# Substitutions in a nanobody against ribosomal protein uL11

Target, large ribosomal subunit protein uL11 from Mycoplasmatota: MAKKNVVRVAKLQFNAGQAKPGPALAGLGIVMPEFTRKFNDETKNRGDEPVPVKITVFKDKSFEFQLFTSPTSYKIKQAAKIESGSKKSKTEKVGKITFEQLREIAEYKLPDLNTESLDKAILTVYGTAMQMGVEVEGIEEFIQKQGGK

Starting nanobody (VHH): QVQLVESGGGSVQAGGSLRLSCVASGDTSNIRFMGWFRQAPGKEREGVAALFVRVGIKYYADSVKGRFTVSLDNAKNTVYLQMNSLKPEDTALYYCAATDVVTKRPLRPSDMDYWGQGTQVTVSA

Structure prediction before any mutation:
């Protein structure tokens, strides 16, 4: 197996099915239509959600890419029905989700998280919700169960 | 219940290509992962490639990375395995498998709930 020399690793984000040529891709020196076609084909079943992508560029200008699950913050906004345009300087609560919605987000994110425990994934997603000012209904009962273990 | 039916196996010379298909039927709405596993004679079943359904994230064994591609056609409930640059070491019975459970190890056979009957791939030197 011949080893390829990696010349660049880029972390970008495009909405599913909507990657297109632009300054971020142009700076990588790859065949942009090839990337956009492959990315859009591979994400065609994800609606229009944001998709983080890690692009590895090789010396011969070939590339690989790895897709990730949508950002935790995006999934929380979607569940809480918070629209884009939230103000940066908000310091008050901006939404509320149920524990079941939190759990569903945690299940979705689990492959990208550094844990195999769903319970730990739930706590990680809850931390993000707190940072965003999103309340989680029923979280206190869950936290109590964790402490009793 | 989920049924998985593989097709596309056969014999090919080293360096050749094959494309396997797996059609899923039954109660498929809760499937989280679908993938391909293989078992050579006298060896343990091993994961080859898998796909996080709806999300499209793909997983590959190191031995096939760069040569094999997994893909999904949602409209047909069909997962494919494109196998290029085949080697005699790829000779095995190939199984389609799926699970309803989110896992960090979608290439681990024990994490799969549903299995097909398998299709033989033979690669001659």
């Amino acid at each position: 197996m011949a080893k390829k020399n990696v010349v660049r690793v880029a972390k970008l984000q495009f909405n599913a099915g909507q990657a297109k040529p632009g300054p971020a891709l142009a700076g990588l020196g790859i065949v942009m239509p090839e990337f956009t076609r492959k990315f859009n084909d591979e994400t065609k079943n994800r609606g229009d959600e944001p998709v983080p992508v890690k692009i590895t560029v090789f010396k011969d200008k070939s590339f690989e890419f790895q897709l990730f699950t949508s950002p935790t913050s995006y999934k929380i906004k979607q569940a809480a029905k918070i629209e884009s345009g939230s103000k940066k300087s908000k310091t008050e609560k901006v939404g509320k989700i149920t524990f079941e919605q939190l759990r569903e987000i945690a299940e979705y994110k689990l492959p990208d998280l550094n844990t195999e425990s769903l319970d730990k994934a739930i706590l990680t997603v809850y931390g993000t919700a707190m940072q965003m000012g999103v309340e989680v209904e029923g979280i206190e009962e869950f936290i109590q169960k964790q402490g009793g273990k | 219940q989920v049924q998985l039916v593989e097709s596309g196996g056969g014999s090919v010379q080293a360096g050749g290509s094959l494309r396997l298909s797996c059609v899923a039927s039954g109660d498929t709405s809760n499937i989280r992962f679908m993938g391909w596993f293989r078992q050579a004679p006298g060896k343990e079943r091993e994961g080859v490639a898998a796909l996080f359904v709806r999300v499209g994230i793909k997983y590959y064994a190191d031995s096939v990375k760069g040569r094999f591609t997994v893909s999904l056609d949602n409209a047909k409930n069909t997962v494919y395995l494109q196998m290029n640059s085949l080697k005699p070491e790829d000779t095995a019975l190939y199984y389609c498998a799926a699970t309803d459970v989110v896992t960090k190890r979608p290439l681990r056979p024990s994490d799969m709930d549903y299995w097909g009957q398998g299709t033989q791939v033979t690669v001659s030197a």

The site combined a strand and nearby loops, around target R46 and L67 to T69, with a helix and its following loop, from target E107 to E116. In the starting nanobody's CDR2, F52 lay against target P111, V55 touched target Y108 and made a backbone hydrogen bond to R46, and I57 rested on target L67, F68 and T69. In CDR3, V102 and K104 sat around the end of the helix, and R105 formed a salt bridge with target E116.

All structures here were computed, and every binding outcome came from a prediction of the interface, with nothing measured. Residues are numbered sequentially along each chain, not by an antibody scheme. Each variant was made from the best nanobody up to that point, called the parent sequence.

## K104N

K104N, in CDR3, was predicted to bind more weakly than the starting design. The lysine had hydrogen-bonded to the backbone of target L110 and L113 while lying against L110, T115 and E116. Backbone carbonyls exposed at the end of a helix are good partners for a lysine amine, and asparagine was probably too short to take its place. The variant could not be placed reliably on the target, so its contacts were unknown.

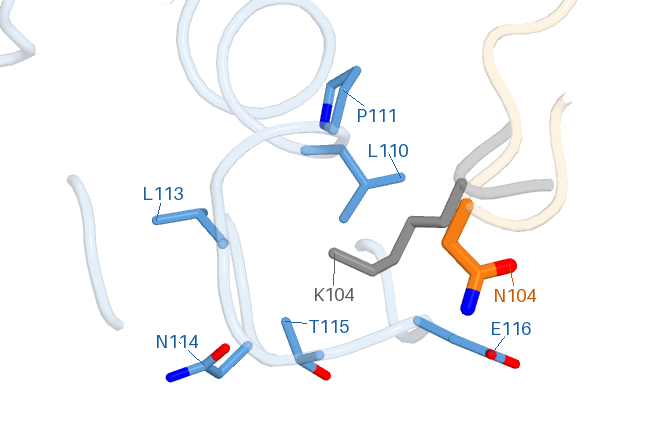
K104N laid onto the parent's pose, with the old side chain in gray, the new one in orange and target residues, including L110, L113 and E116, in blue. Here and below, any dashes link polar atoms that lie close in one sampled model; the description keeps to bonds found in a majority of the models.

## I57R

With I57R in CDR2, the nanobody was predicted to bind much more tightly. Isoleucine had offered only nonpolar contact with target L67, F68 and T69. Arginine lay along target Q66, hydrogen-bonded to the backbone of L67 and formed a salt bridge with D112. Its length and charge let it link the strand to the helix, which plausibly explained the gain.

Nearby, binder F52 gained contact with target T69 and binder V55 settled against target R46. Binder V102 lost target L110, and binder R54 came close to the similarly charged target K75. This variant became the parent sequence.

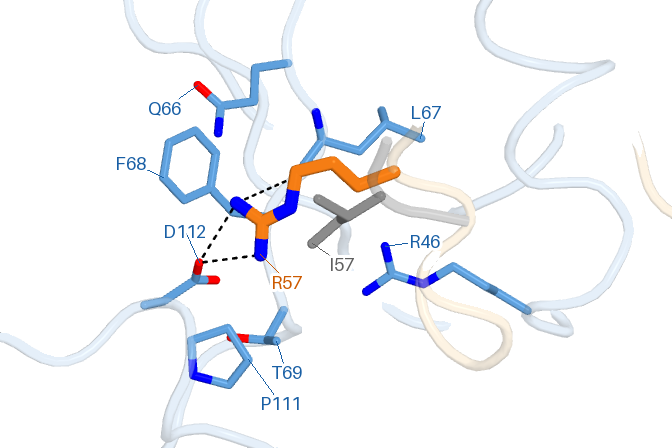
I57R, with target residues including Q66, L67, F68 and D112.

## R32V+V102M

The predicted effect of R32V+V102M, in CDR1 and CDR3, was negative. In the parent sequence, R32 formed a salt bridge with target E107, and V102 fitted against target E107 and P111. V32 made no lasting contact, and M102 kept only target P111. Both substitutions therefore drew the binder away from the same glutamate, and their shares of the loss could not be separated.

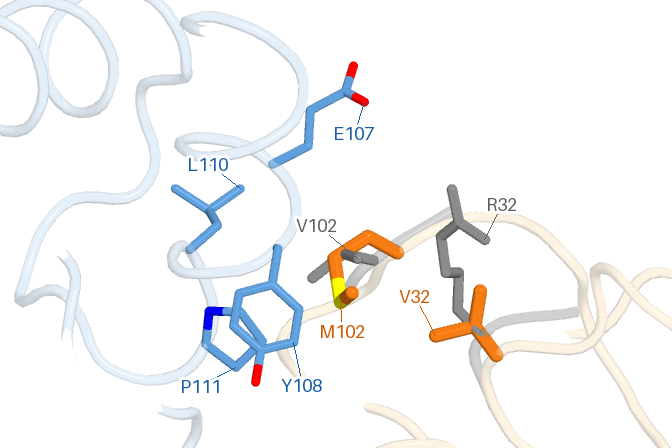
R32V+V102M beside target E107, Y108, L110 and P111.

## K104H

K104H was expected to be a much weaker binder. The parent's lysine donated hydrogen bonds to the backbone of target L110, P111 and L113, whereas the histidine variant had no dependable modelled pose. Histidine is shorter, stiffer and mostly neutral, so, like asparagine, it probably could not deliver a positive charge to the end of the helix.

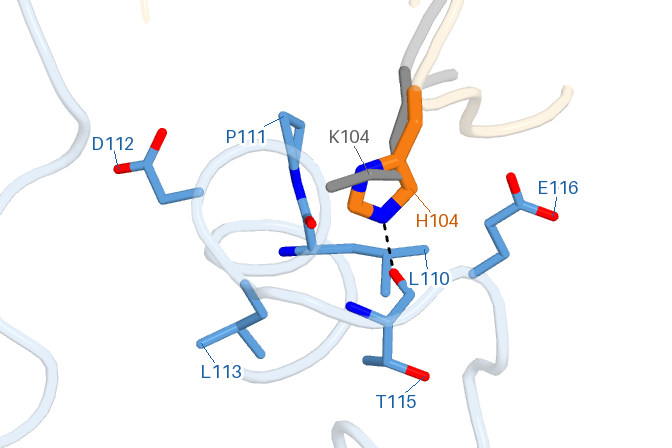
K104H, with target residues including L110, P111, L113 and E116.

## V102R

V102R made the nanobody far less likely to bind, by the model. Valine's contacts with target E107 and P111 gave way to contact with L110. Although the acidic target E107 was nearby, the arginine formed no salt bridge with it. This spot on the helix seemed to suit a compact nonpolar group better than a long charged one.

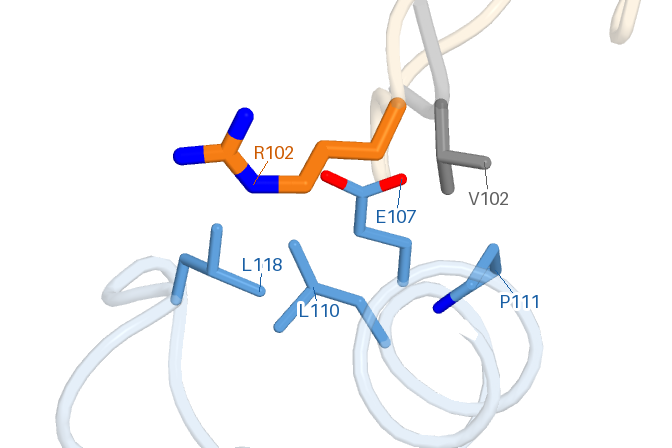
V102R near target E107, L110, P111 and L118.

## F52V+V102N

The CDR2 and CDR3 pair F52V+V102N was predicted to bind much more weakly. The ring of F52 had covered target T69 and P111, and the smaller valine had no consistent partner. N102 touched target L110 in place of E107 and P111, while binder N74 picked up a contact with target N45. Aromatic rings pack well on proline, and uncovering target P111 at both positions was a likely cost, though F52V was never tried alone.

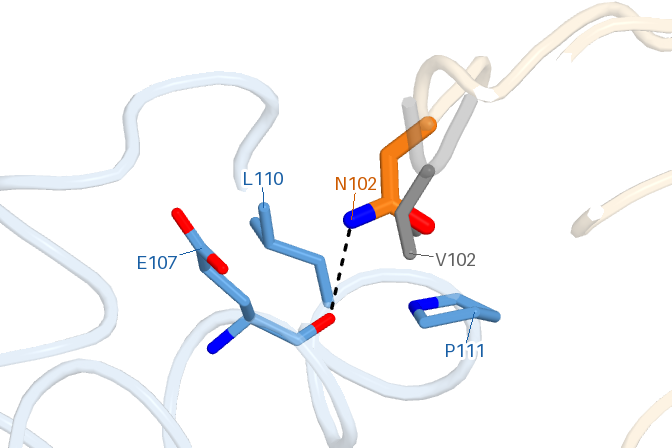
The V102N substitution, with target E107, L110 and P111.

## V102H

V102H had a strongly negative predicted effect. Like arginine and asparagine before it, histidine met target L110 and gave up E107 and P111. A new hydrogen bond from binder K104 to the backbone of target T115 did not compensate. The same shift with such different polar side chains suggested that valine's fit against the helix mattered.

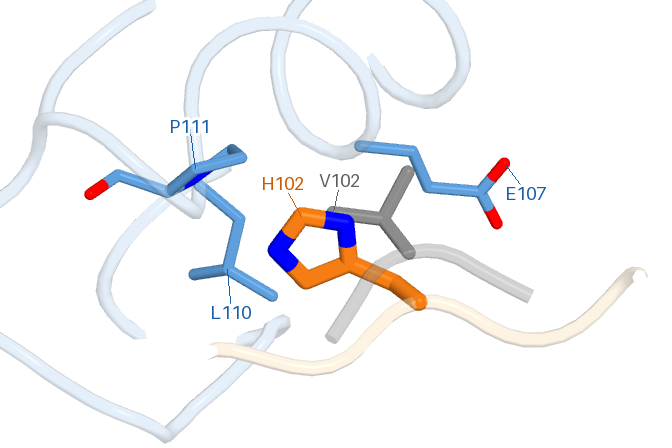
V102H alongside target E107, L110 and P111.

## R54A+R57N

R54A+R57N, both in CDR2, was expected to give a far weaker binder. R54 had touched target Y108 while sitting near the positive target K75, and R57 had engaged target Q66, the L67 backbone and D112. No reliable complex emerged for the variant. Losing the salt bridge to target D112 may have outweighed any relief of repulsion, but the substitutions were not tested separately.

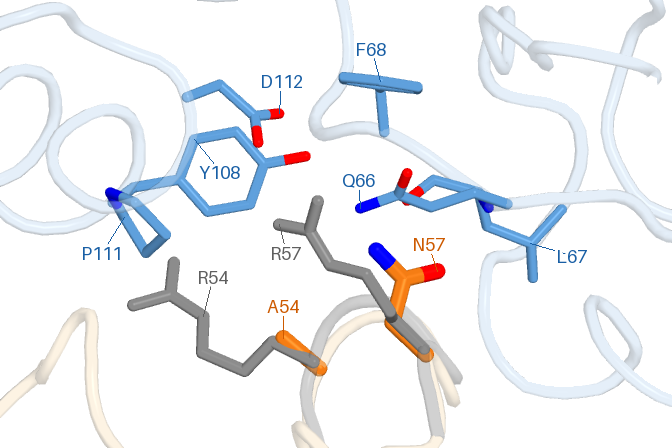
R54A+R57N laid onto the parent's pose, with target residues including Q66, L67, Y108 and D112.

## V55M

The CDR2 variant V55M was much less likely to bind, according to the model. In the parent sequence, V55 was surrounded by target R46, L67, F68, T69 and Y108, and it made a backbone hydrogen bond to R46. Methionine is also hydrophobic, but its longer chain may not have fitted this enclosed space. The variant's position was too uncertain to confirm that.

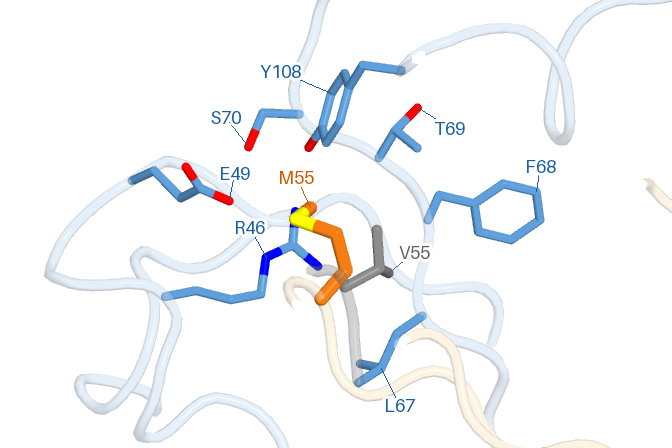
V55M superposed on the parent's pose, among target residues including R46, L67, F68, T69 and Y108.

## R54Q+G56Y

R54Q+G56Y, in CDR2, was predicted to bind more tightly. Q54 kept the contact with target Y108 without putting a positive charge near target K75. G56 had only grazed target E42 and L67, whereas tyrosine rested against E42. Reduced repulsion, added surface contact or both could have been responsible.

Elsewhere, binder R57 gained contact with target F68, and binder K104 with target L110. The binder gave up the R32 salt bridge to target E107, the F52 contact with target T69 and the K104 hydrogen bond to target P111. Both substitutions joined I57R in the parent sequence.

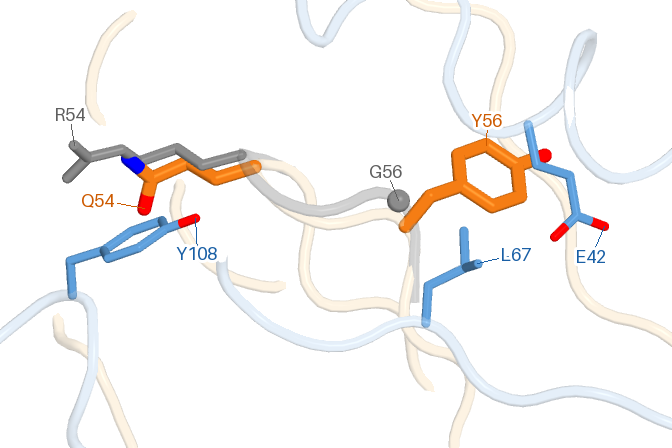
R54Q+G56Y, with target E42, L67 and Y108.

## K104R

K104R was expected to be a weaker binder than the new parent sequence. Arginine still lay against target L110, T115 and E116 and bonded to the backbone of L113, but the hydrogen bond to L110 was gone. Positive charge alone appeared insufficient, perhaps because lysine's small amine fitted among the carbonyls better than a broad, flat guanidinium group.

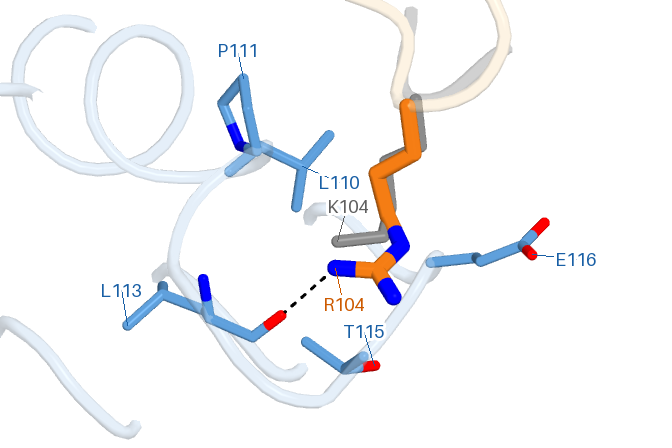
K104R beside target L110, P111, L113, T115 and E116.

## K58T

For K58T, in CDR2, the predicted effect was large and negative. The parent's K58 formed a salt bridge with target E42, the residue that binder Y56 also touched. Threonine, short and uncharged, made no persistent contact with the target, so the missing ion pair was the simplest explanation.

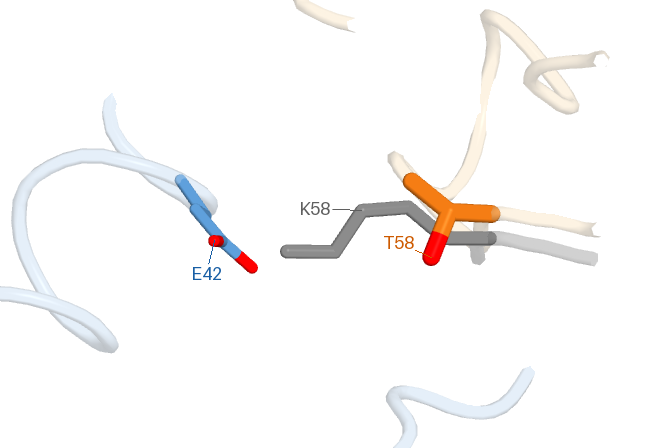
K58T and target E42.

## K58L

K58L was predicted to bind far more weakly. Leucine also lost the salt bridge to target E42 and found no other stable contact. With a polar and a hydrophobic replacement faring alike, the useful feature of lysine was probably its charge at the end of a long side chain.

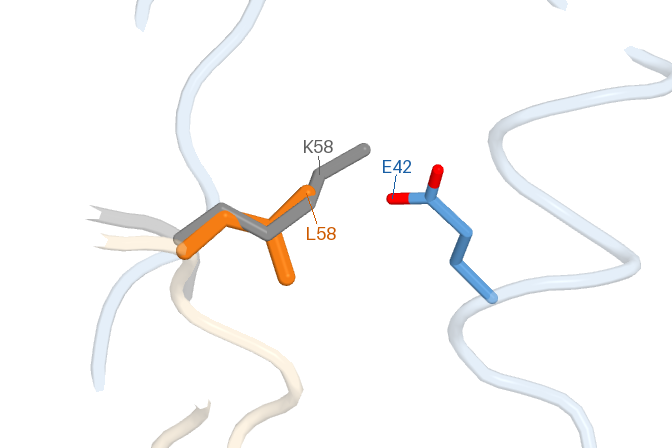
K58L shown with target E42.

## T103M

T103M, in CDR3, left the nanobody less likely to bind, by the model. Threonine and methionine each only brushed target P111, so contacts at the position itself did not explain the result. However, binder K104 lost its packing against target L110, and binder R105 lost its salt bridge with target E116. Replacing a beta-branched residue may have altered the loop that positioned them.

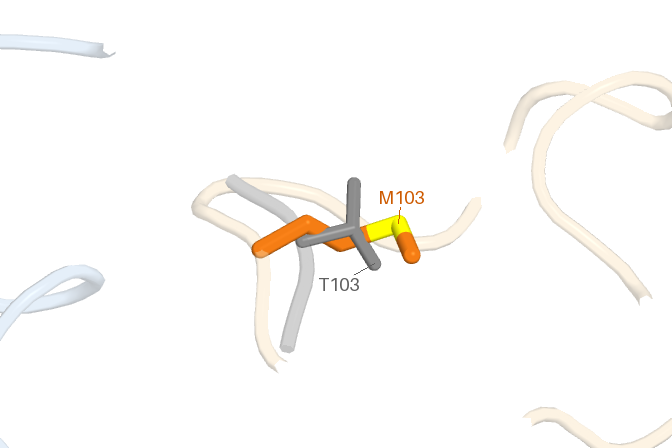
T103M, with no target residue near enough to be drawn.

## R57V+R105K

Combining CDR2 and CDR3 substitutions in R57V+R105K was expected to make a much weaker binder. R57 had lain against target Q66 and F68 and paired with D112, while R105 had paired with target E116. The variant had no trustworthy pose. Valine cannot form a salt bridge and lysine still can, which made R57V the likelier cause on chemical grounds, although neither was isolated.

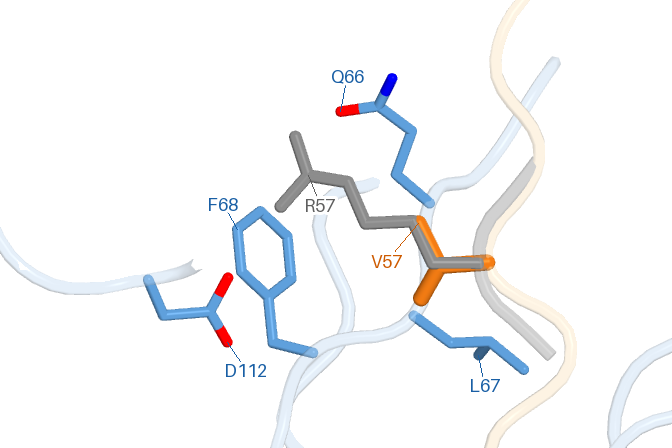
R57V laid onto the parent's pose, with target Q66, L67, F68 and D112.

## Y59K+K104R

Y59K+K104R had a strongly negative predicted effect. Y59, in CDR2, had made only glancing contact with target P111, and K104 had bonded to the backbone of target L110 and L113. The model could not settle on a placement for the variant. Because K104R alone had cost less in the same parent sequence, Y59K probably added to the loss, for reasons its marginal contact did not reveal.

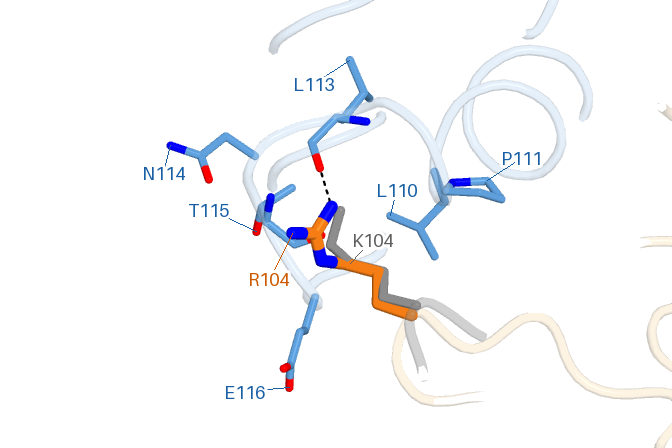
The K104R substitution, with target residues including L110, L113, T115 and E116.

## R32F+K58Y

By the model, R32F+K58Y was far less likely to bind. R32 no longer had a regular target partner in this parent sequence, whereas K58 paired with target E42. The variant's contacts could not be established. Removal of that salt bridge fitted the results for K58T and K58L, but a contribution from R32F could not be excluded.

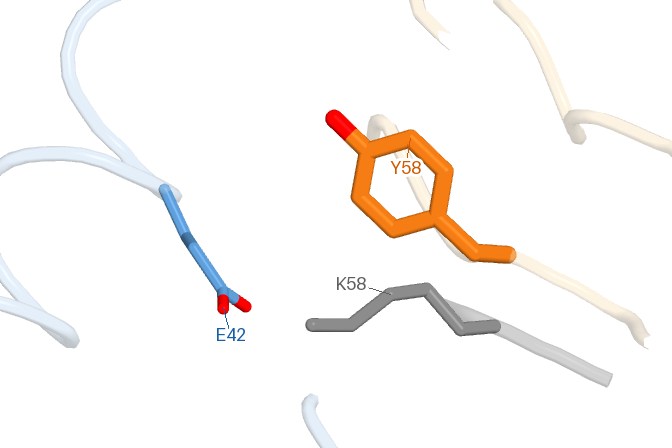
The K58Y substitution and target E42.

## Y56I

Y56I, in CDR2, was predicted to bind much more weakly. Tyrosine had rested on target E42, and with isoleucine no convincing pose was found. A flat ring may have suited that surface better, or a beta-branched residue may have strained a loop position that began as glycine. The result did not show how much G56Y alone had contributed earlier.

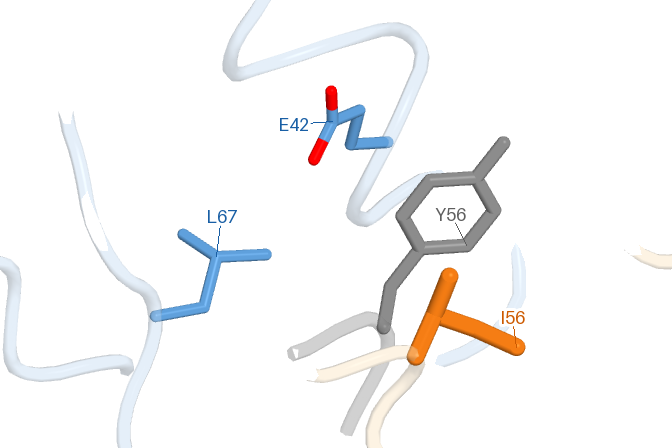
Y56I near target E42 and L67.

## R54Q+G56Y+I57R

The best design carried R54Q+G56Y+I57R, all in CDR2. It was predicted to bind much more tightly than the starting nanobody, and its interface was modelled with confidence.

Final sequence: QVQLVESGGGSVQAGGSLRLSCVASGDTSNIRFMGWFRQAPGKEREGVAALFVQVYRKYYADSVKGRFTVSLDNAKNTVYLQMNSLKPEDTALYYCAATDVVTKRPLRPSDMDYWGQGTQVTVSA

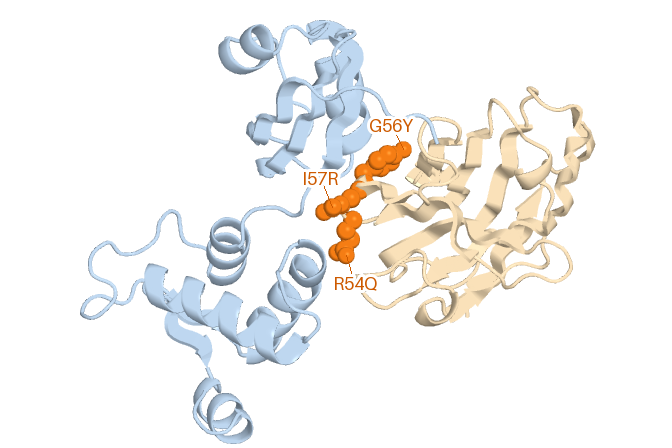
The final complex, with the target in pale blue, the binder in pale orange and the side chains of R54Q, G56Y and I57R as orange spheres.

## What the predictions favored

The predictions favored long, positive binder side chains where each had a definite partner: R57 with target D112, K58 with target E42, and R105 with target E116, though R105 was never changed alone. At binder position 104, lysine was preferred even to arginine for meeting the backbone of target L110 and L113.

Between these polar anchors, the preferred binder had compact valines at 55, in the hollow by target L67 and Y108, and at 102, against target E107 and P111. It also had aromatic rings at 56, on target E42, and at 52, on target P111, with neutral glutamine at 54 beside target Y108. The evidence for positions 52 and 54 came only from paired substitutions.

The changes to avoid, by these predictions, were removing the charge at binder position 57 or 58, replacing K104, putting larger side chains at 55 or 102, and exchanging Y56 for isoleucine. Even T103, which hardly met the target, was better left in place than changed to methionine, possibly because it supported its neighbors.